Shaping a minibinder for bacterial ribosomal protein bL9

The starting design is a helical minibinder of 92 residues, modelled lying against bL9, a protein of the large subunit of the bacterial ribosome. All structures and binding effects described here are computed predictions, and none has been measured in a laboratory.

The target sequence is: MEIILLDKIDNLGNVGDVVTVKPGYARNYLFPKGLAVRSSKRNIAFVEEKRKNIELKIAKEEQASQAIFDSLKNVEILMEVEVGENDKLFGSVTTMDLQKALNEQNIEIEKQDILLDNPIKSLGVYDIPIKVTSSLKQNIKVNVVKK

The starting binder sequence is: GYPPEAYIVLMYMALKANGGDKLPKKIRELLADPNATVKEVEEAEKEFKEALKDKRVLRSFGKSKKEQEEDIKAILKIFKDAKKKAEELEAQ

The binder's first helix runs along a helical stretch of the target. Binder Y2, A6, Y7 and L10 gather around target F46, while V9, Y12 and M13 reach a nonpolar surface that includes target I4, L6, V15, V47 and I54. From the second helix, K25 and R28 form salt bridges with target D7. The fourth helix brings R56 and R59 to target E61, and the fifth brings E67 and D71 to target K50.

All replacements are in the binder. Each variant is made from, and compared with, the current lead, which at first is the starting design.

What happens with L10→F/S60→A/G62→L/E67→Q? The variant is predicted to bind much worse. L10 lies against target F46 and K50, where a rigid ring may not fit, and glutamine cannot keep E67's salt bridge to K50. S60 and G62 only graze the target. The variant has no reliable placement on the target, so its new contacts are unknown and no single replacement can be blamed.

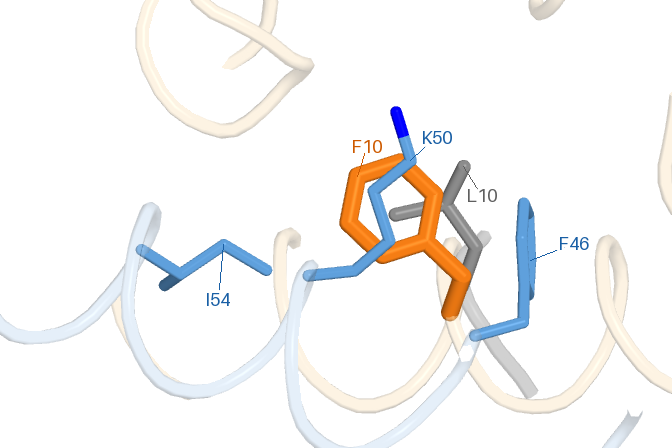
L10→F near target F46, K50 and I54, overlaid on the earlier pose, with the old side chain gray, the new one orange and target residues blue. Dashes in these pictures mark polar contacts in a single prediction; a bond that most other predictions lack is treated as absent in the text.

How does R56→D, in the fourth helix, fare? It is predicted to bind worse. The arginine pairs with target E61 and D113, though it also sits near the positive K131. No dependable pose emerges for the variant, but aspartate would plausibly turn those attractions into repulsions.

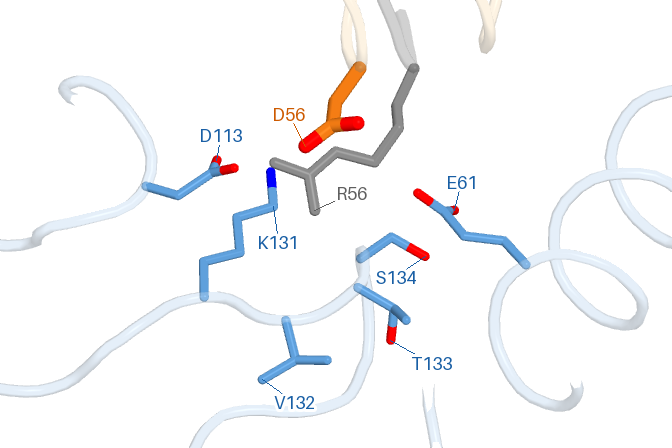
R56→D overlaid on the earlier pose, near target E61, D113 and K131.

What about M13→Y/A14→S/A17→G/K63→R? Binding is predicted to be worse, and the binder's position becomes uncertain. Flexible M13 rests against target V47, R51 and I54, a site that may not suit a stiff tyrosine. Glycine removes the methyl group that A17 sets against I58 and tends to loosen helices. A14 and K63 have only marginal contact. Any of these changes could contribute.

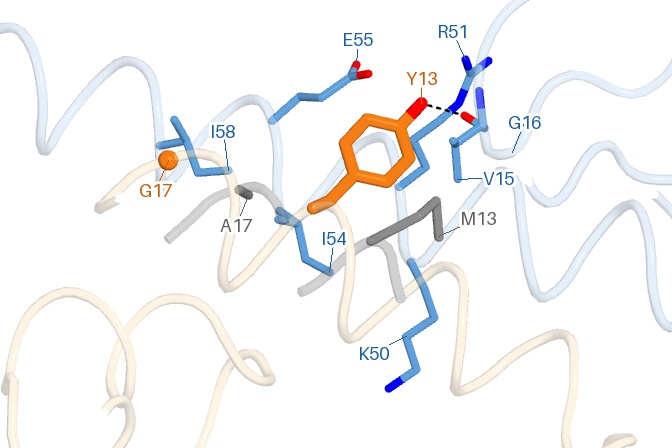
M13→Y and A17→G, with target R51, I54 and I58 among the residues drawn.

What does A6→N do in the first helix? This variant is predicted to bind much worse. The alanine's methyl group sits against the ring of target F46. With no trustworthy pose to inspect, the likely reading is that a larger, polar side chain fits poorly in this close, nonpolar spot.

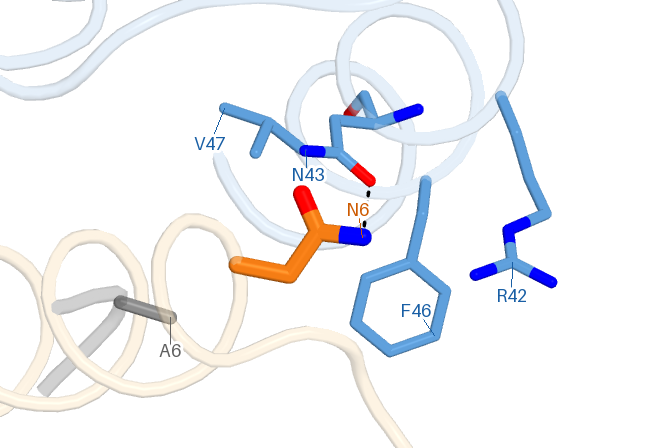
A6→N beside target R42, N43, F46 and V47.

And F61→Q, in the fourth helix? The prediction is much worse binding, without a settled arrangement of the two chains. F61 only brushes target K50, so its contacts do not explain the loss. The ring may help hold the binder's own helices together.

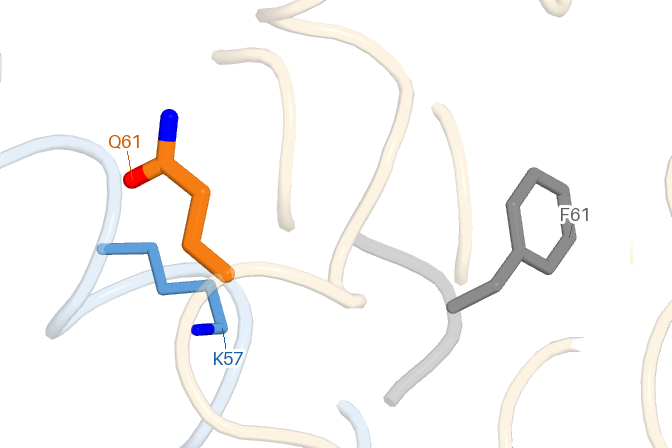
F61→Q overlaid on the earlier pose, with target K57.

What follows from A14→P? It is predicted to bind worse, and its placement is unreliable. A14 makes only slight contact with target I54, but it lies within the first helix. Proline lacks the backbone hydrogen that a helix needs, so it probably distorts this part of the binding surface.

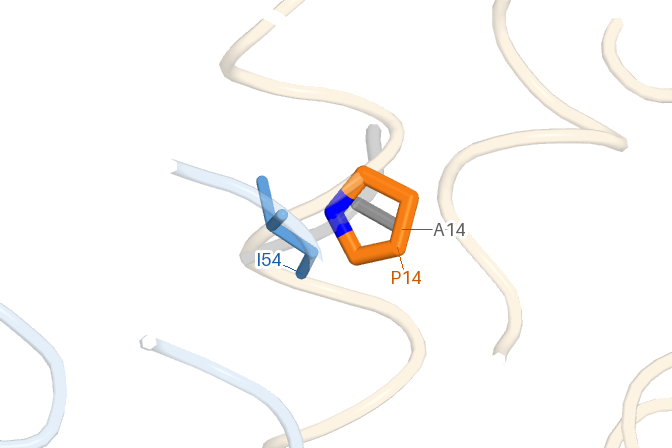
A14→P overlaid on the earlier pose, next to target I54.

How does E5→D/K25→R/F61→Y/D71→N compare? Worse binding is predicted, although each swap is chemically modest. Aspartate shortens the side chain that reaches target V37, and asparagine removes the charge that pairs with K50. Arginine keeps the charge facing D7, and tyrosine adds a hydroxyl to the ring at 61. The model finds no firm pose, and the effects cannot be separated.

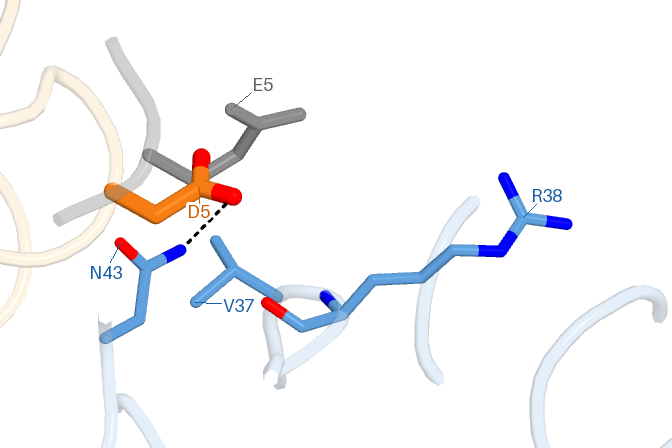
E5→D near target V37, R38 and N43.

What comes of A6→L/Y12→Q/K53→H/R59→K? The variant is predicted to bind worse, with its position unresolved. Leucine adds bulk beside target F46, and glutamine removes the ring that covers L6 and V15. Lysine keeps the charge R59 offers to E61, while K53 hardly reaches Q112. The changes in the first helix are plausible causes, though neither is tested alone.

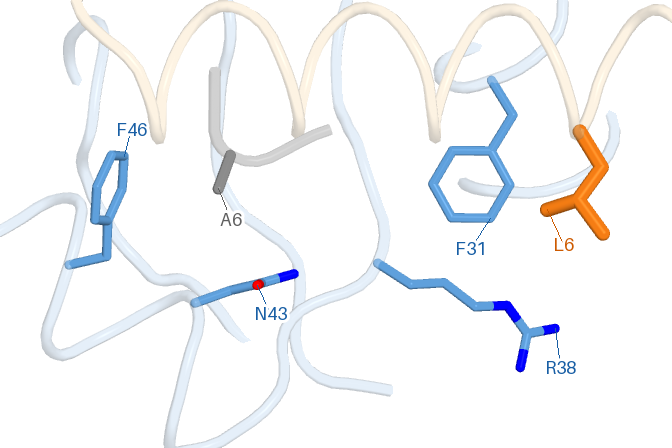
A6→L overlaid on the earlier pose, near target F31, R38, N43 and F46.

How does the design respond to R56→S? It is predicted to bind worse, again with no clear pose. Serine is short and neutral, so it cannot form salt bridges with target E61 and D113. The loss with aspartate therefore seems to involve more than repulsion: the arginine itself appears useful.

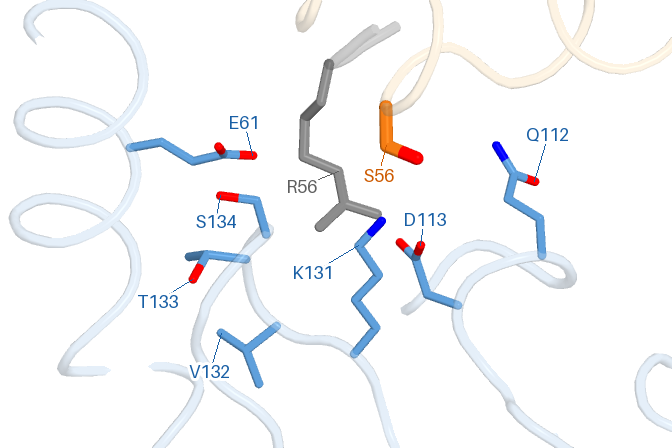
R56→S overlaid on the earlier pose, near target E61, D113 and K131.

What is the effect of N18→L, at the end of the first helix? Binding is predicted to be worse. N18 has a backbone hydrogen bond with target K131, and leucine puts a greasy side chain at this polar edge. Because the variant cannot be placed with confidence, the fate of that bond is unknown.

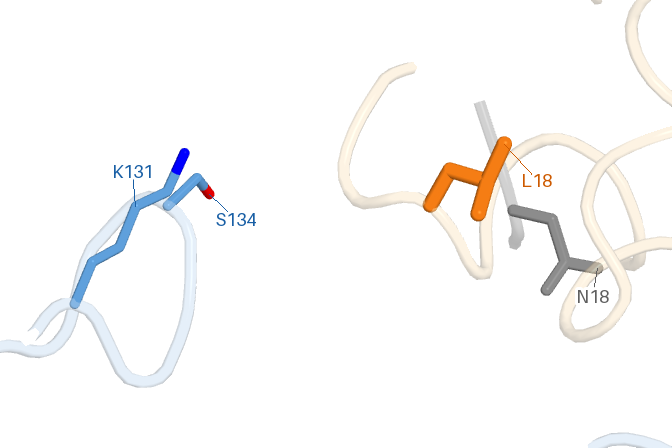
N18→L with target K131 and S134.

Where does A6→V/K25→R/K53→H/D71→Q lead? This combination is predicted to bind worse and has no dependable pose. Branched valine may crowd target F46, and glutamine gives up the salt bridge to K50. The other swaps alter the partner of D7 and the faint contact with Q112. The result fits a preference for alanine at 6 without isolating it.

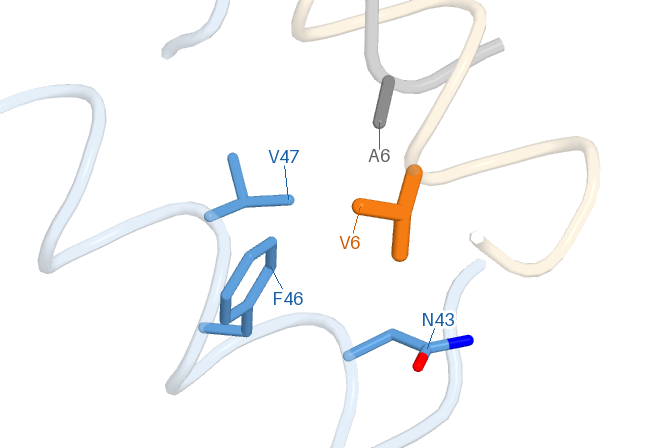
A6→V beside target N43, F46 and V47.

What about E67→R, in the fifth helix? The variant is predicted to bind worse. E67 is attracted to target K50 but lies close to the negative E49, and reversing its charge would swap those relationships. The pose is uncertain, but a positive charge beside K50 may cost more than it gains from E49.

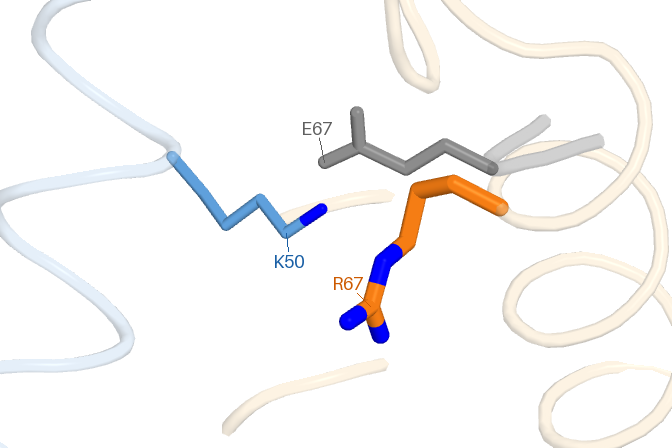
E67→R near target K50.

How does Y7→S/I8→E/R28→T/R56→G turn out? It is predicted to bind much worse, and the model cannot settle on a pose. Serine removes a ring from target F46, and glutamate brings charge near the nonpolar L6. Threonine is unlikely to match R28's bonds to D7 and the backbone of L6 and G34, while glycine abandons R56's salt bridges. The damage may well be shared.

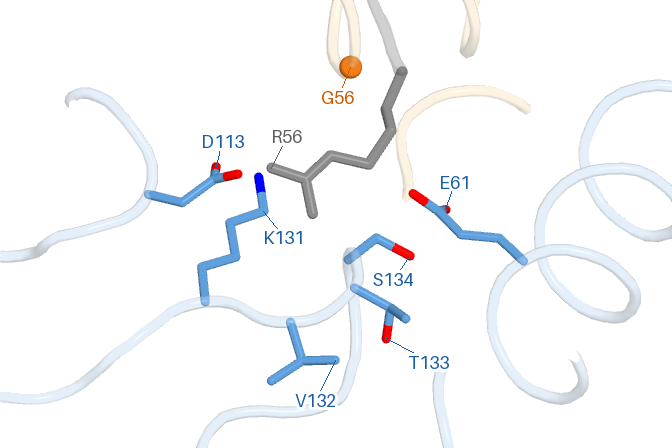
R56→G overlaid on the earlier pose, near target E61, D113 and K131.

What happens with A14→V/E29→K/R59→E/K63→P? The variant is predicted to bind much better and becomes the current lead, carrying all four replacements forward. V14 now rests against target I54, and P63, in a loop where proline is easier to accommodate, settles against N53. Both residues they replace only grazed those partners. E59 loses R59's salt bridge to E61 and just skims K57, while position 29 makes no consistent contact in either form.

Elsewhere, binder K16 gains contact with target V15, and R28 with L35. R56 is no longer close to K131, and E67 loses its salt bridge to K50. A closer fit along the target's helix could explain the gain, but no replacement can be credited alone.

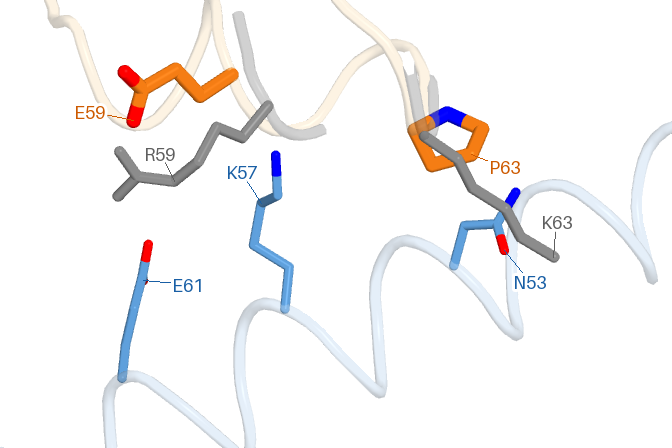
R59→E and K63→P with target N53, K57 and E61.

What does A6→Q/I8→L/K16→Y/R28→L do to this lead? Much worse binding is predicted. Q6 still meets target F46 and also reaches N43, but L8 and Y16 lose their predecessors' contacts with L6 and V15. L28 touches L6 in place of D7, G34 and L35, and its salt bridge is gone. Binder K25 pairs with D7 instead, while M13 slips off V15. Together, the changes seem to loosen the hold on the target's loops.

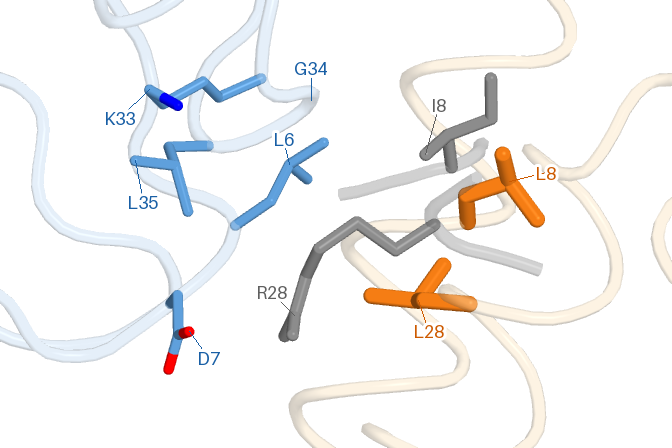
R28→L and I8→L near target L6, D7, G34 and L35.

And E5→K/M13→L/A17→L/R56→A? This variant is predicted to bind much worse and cannot be placed reliably. In the lead, M13 spans target V15, G16, V47, R51 and I54, a reach that shorter, branched leucine may not match. L17 adds bulk at I58, K5 reverses the charge beside V37, and A56 removes an arginine that now only grazes E61. Their separate contributions are unknown.

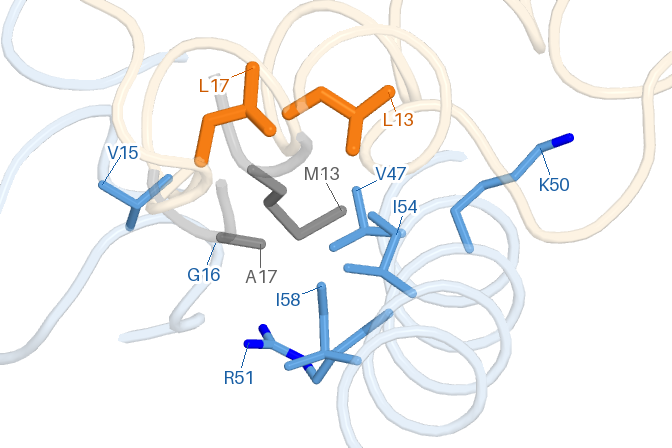
M13→L and A17→L overlaid on the earlier pose, near target V47, R51, I54 and I58.

How does R56→D behave in the current lead? It is predicted to bind much worse. The aspartate gains a salt bridge and a backbone hydrogen bond with target K57, but it also sits near the negative E61. Farther away, binder M13 loses V15 and I54, and R28 loses L35. The new bonds apparently fail to offset the repulsion and the poorer fit elsewhere.

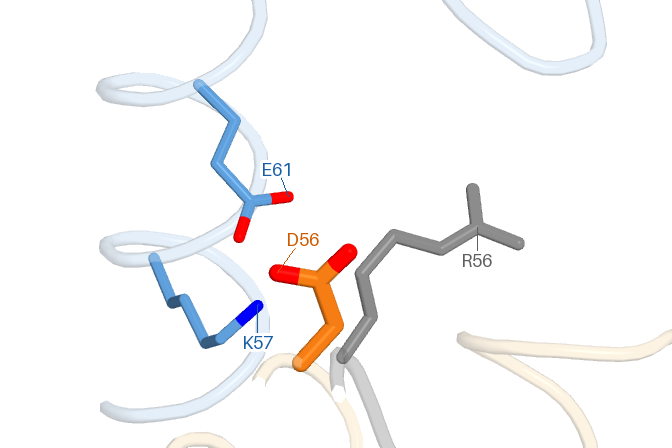
R56→D with target K57 and E61.

What about P24→R, in the second helix? The variant is predicted to bind better and takes over as the current lead. Proline has no lasting contact with the target, whereas arginine forms a salt bridge with D7, hydrogen-bonds to the backbone of L6 and lies against V15. Binder R28 also gains a hydrogen bond to the backbone of K33, although M13 loses V15 and P63 loses N53. Arginine's long, positive side chain seems well suited to this loop, with its acidic residue and accessible backbone.

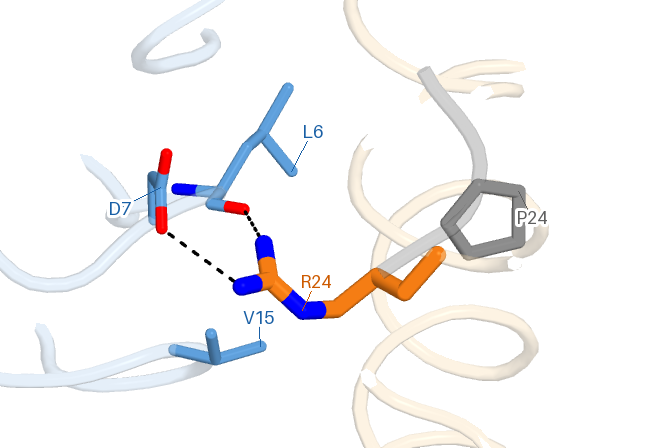
P24→R near target L6, D7 and V15.

The best design overall carries A14→V/P24→R/E29→K/R59→E/K63→P. It is predicted to bind much better than the starting design, and its interface is modelled with confidence.

Its sequence is: GYPPEAYIVLMYMVLKANGGDKLRKKIRKLLADPNATVKEVEEAEKEFKEALKDKRVLESFGPSKKEQEEDIKAILKIFKDAKKKAEELEAQ

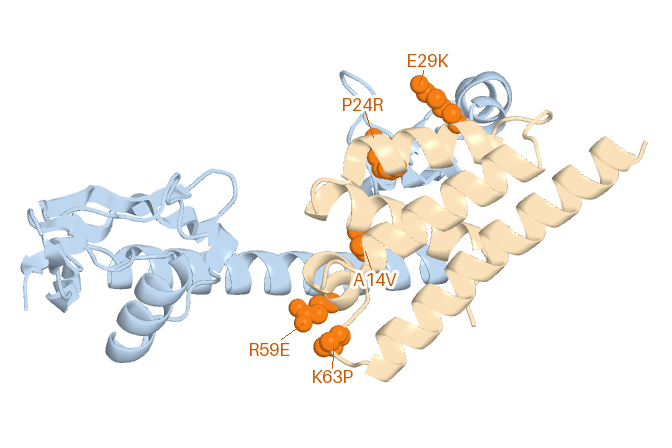
The final complex, with the target pale blue, the binder pale orange and the side chains that differ from the start shown as orange spheres.

For this target, the predictions favor an unbroken first helix with a largely nonpolar face. Binder Y2, A6, Y7 and L10 surround target F46, with small alanine preferred at 6. I8, V9 and Y12 cover target L6, and flexible M13 reaches G16, V47 and R51. They also favor long, positive side chains at 24 and 28, where arginines engage D7 and the nearby backbone. At the edges, binder K16 hydrogen-bonds to target N14, N18 and S60 to K57, and D71 pairs with K50. V14, K29, E59 and P63 are supported only as a group.

The predictions favor keeping R56 and F61, even though neither makes a firm contact in the final model. They argue against asparagine at 6, proline at 14, leucine at 18, aspartate or serine at 56, glutamine at 61 and arginine at 67.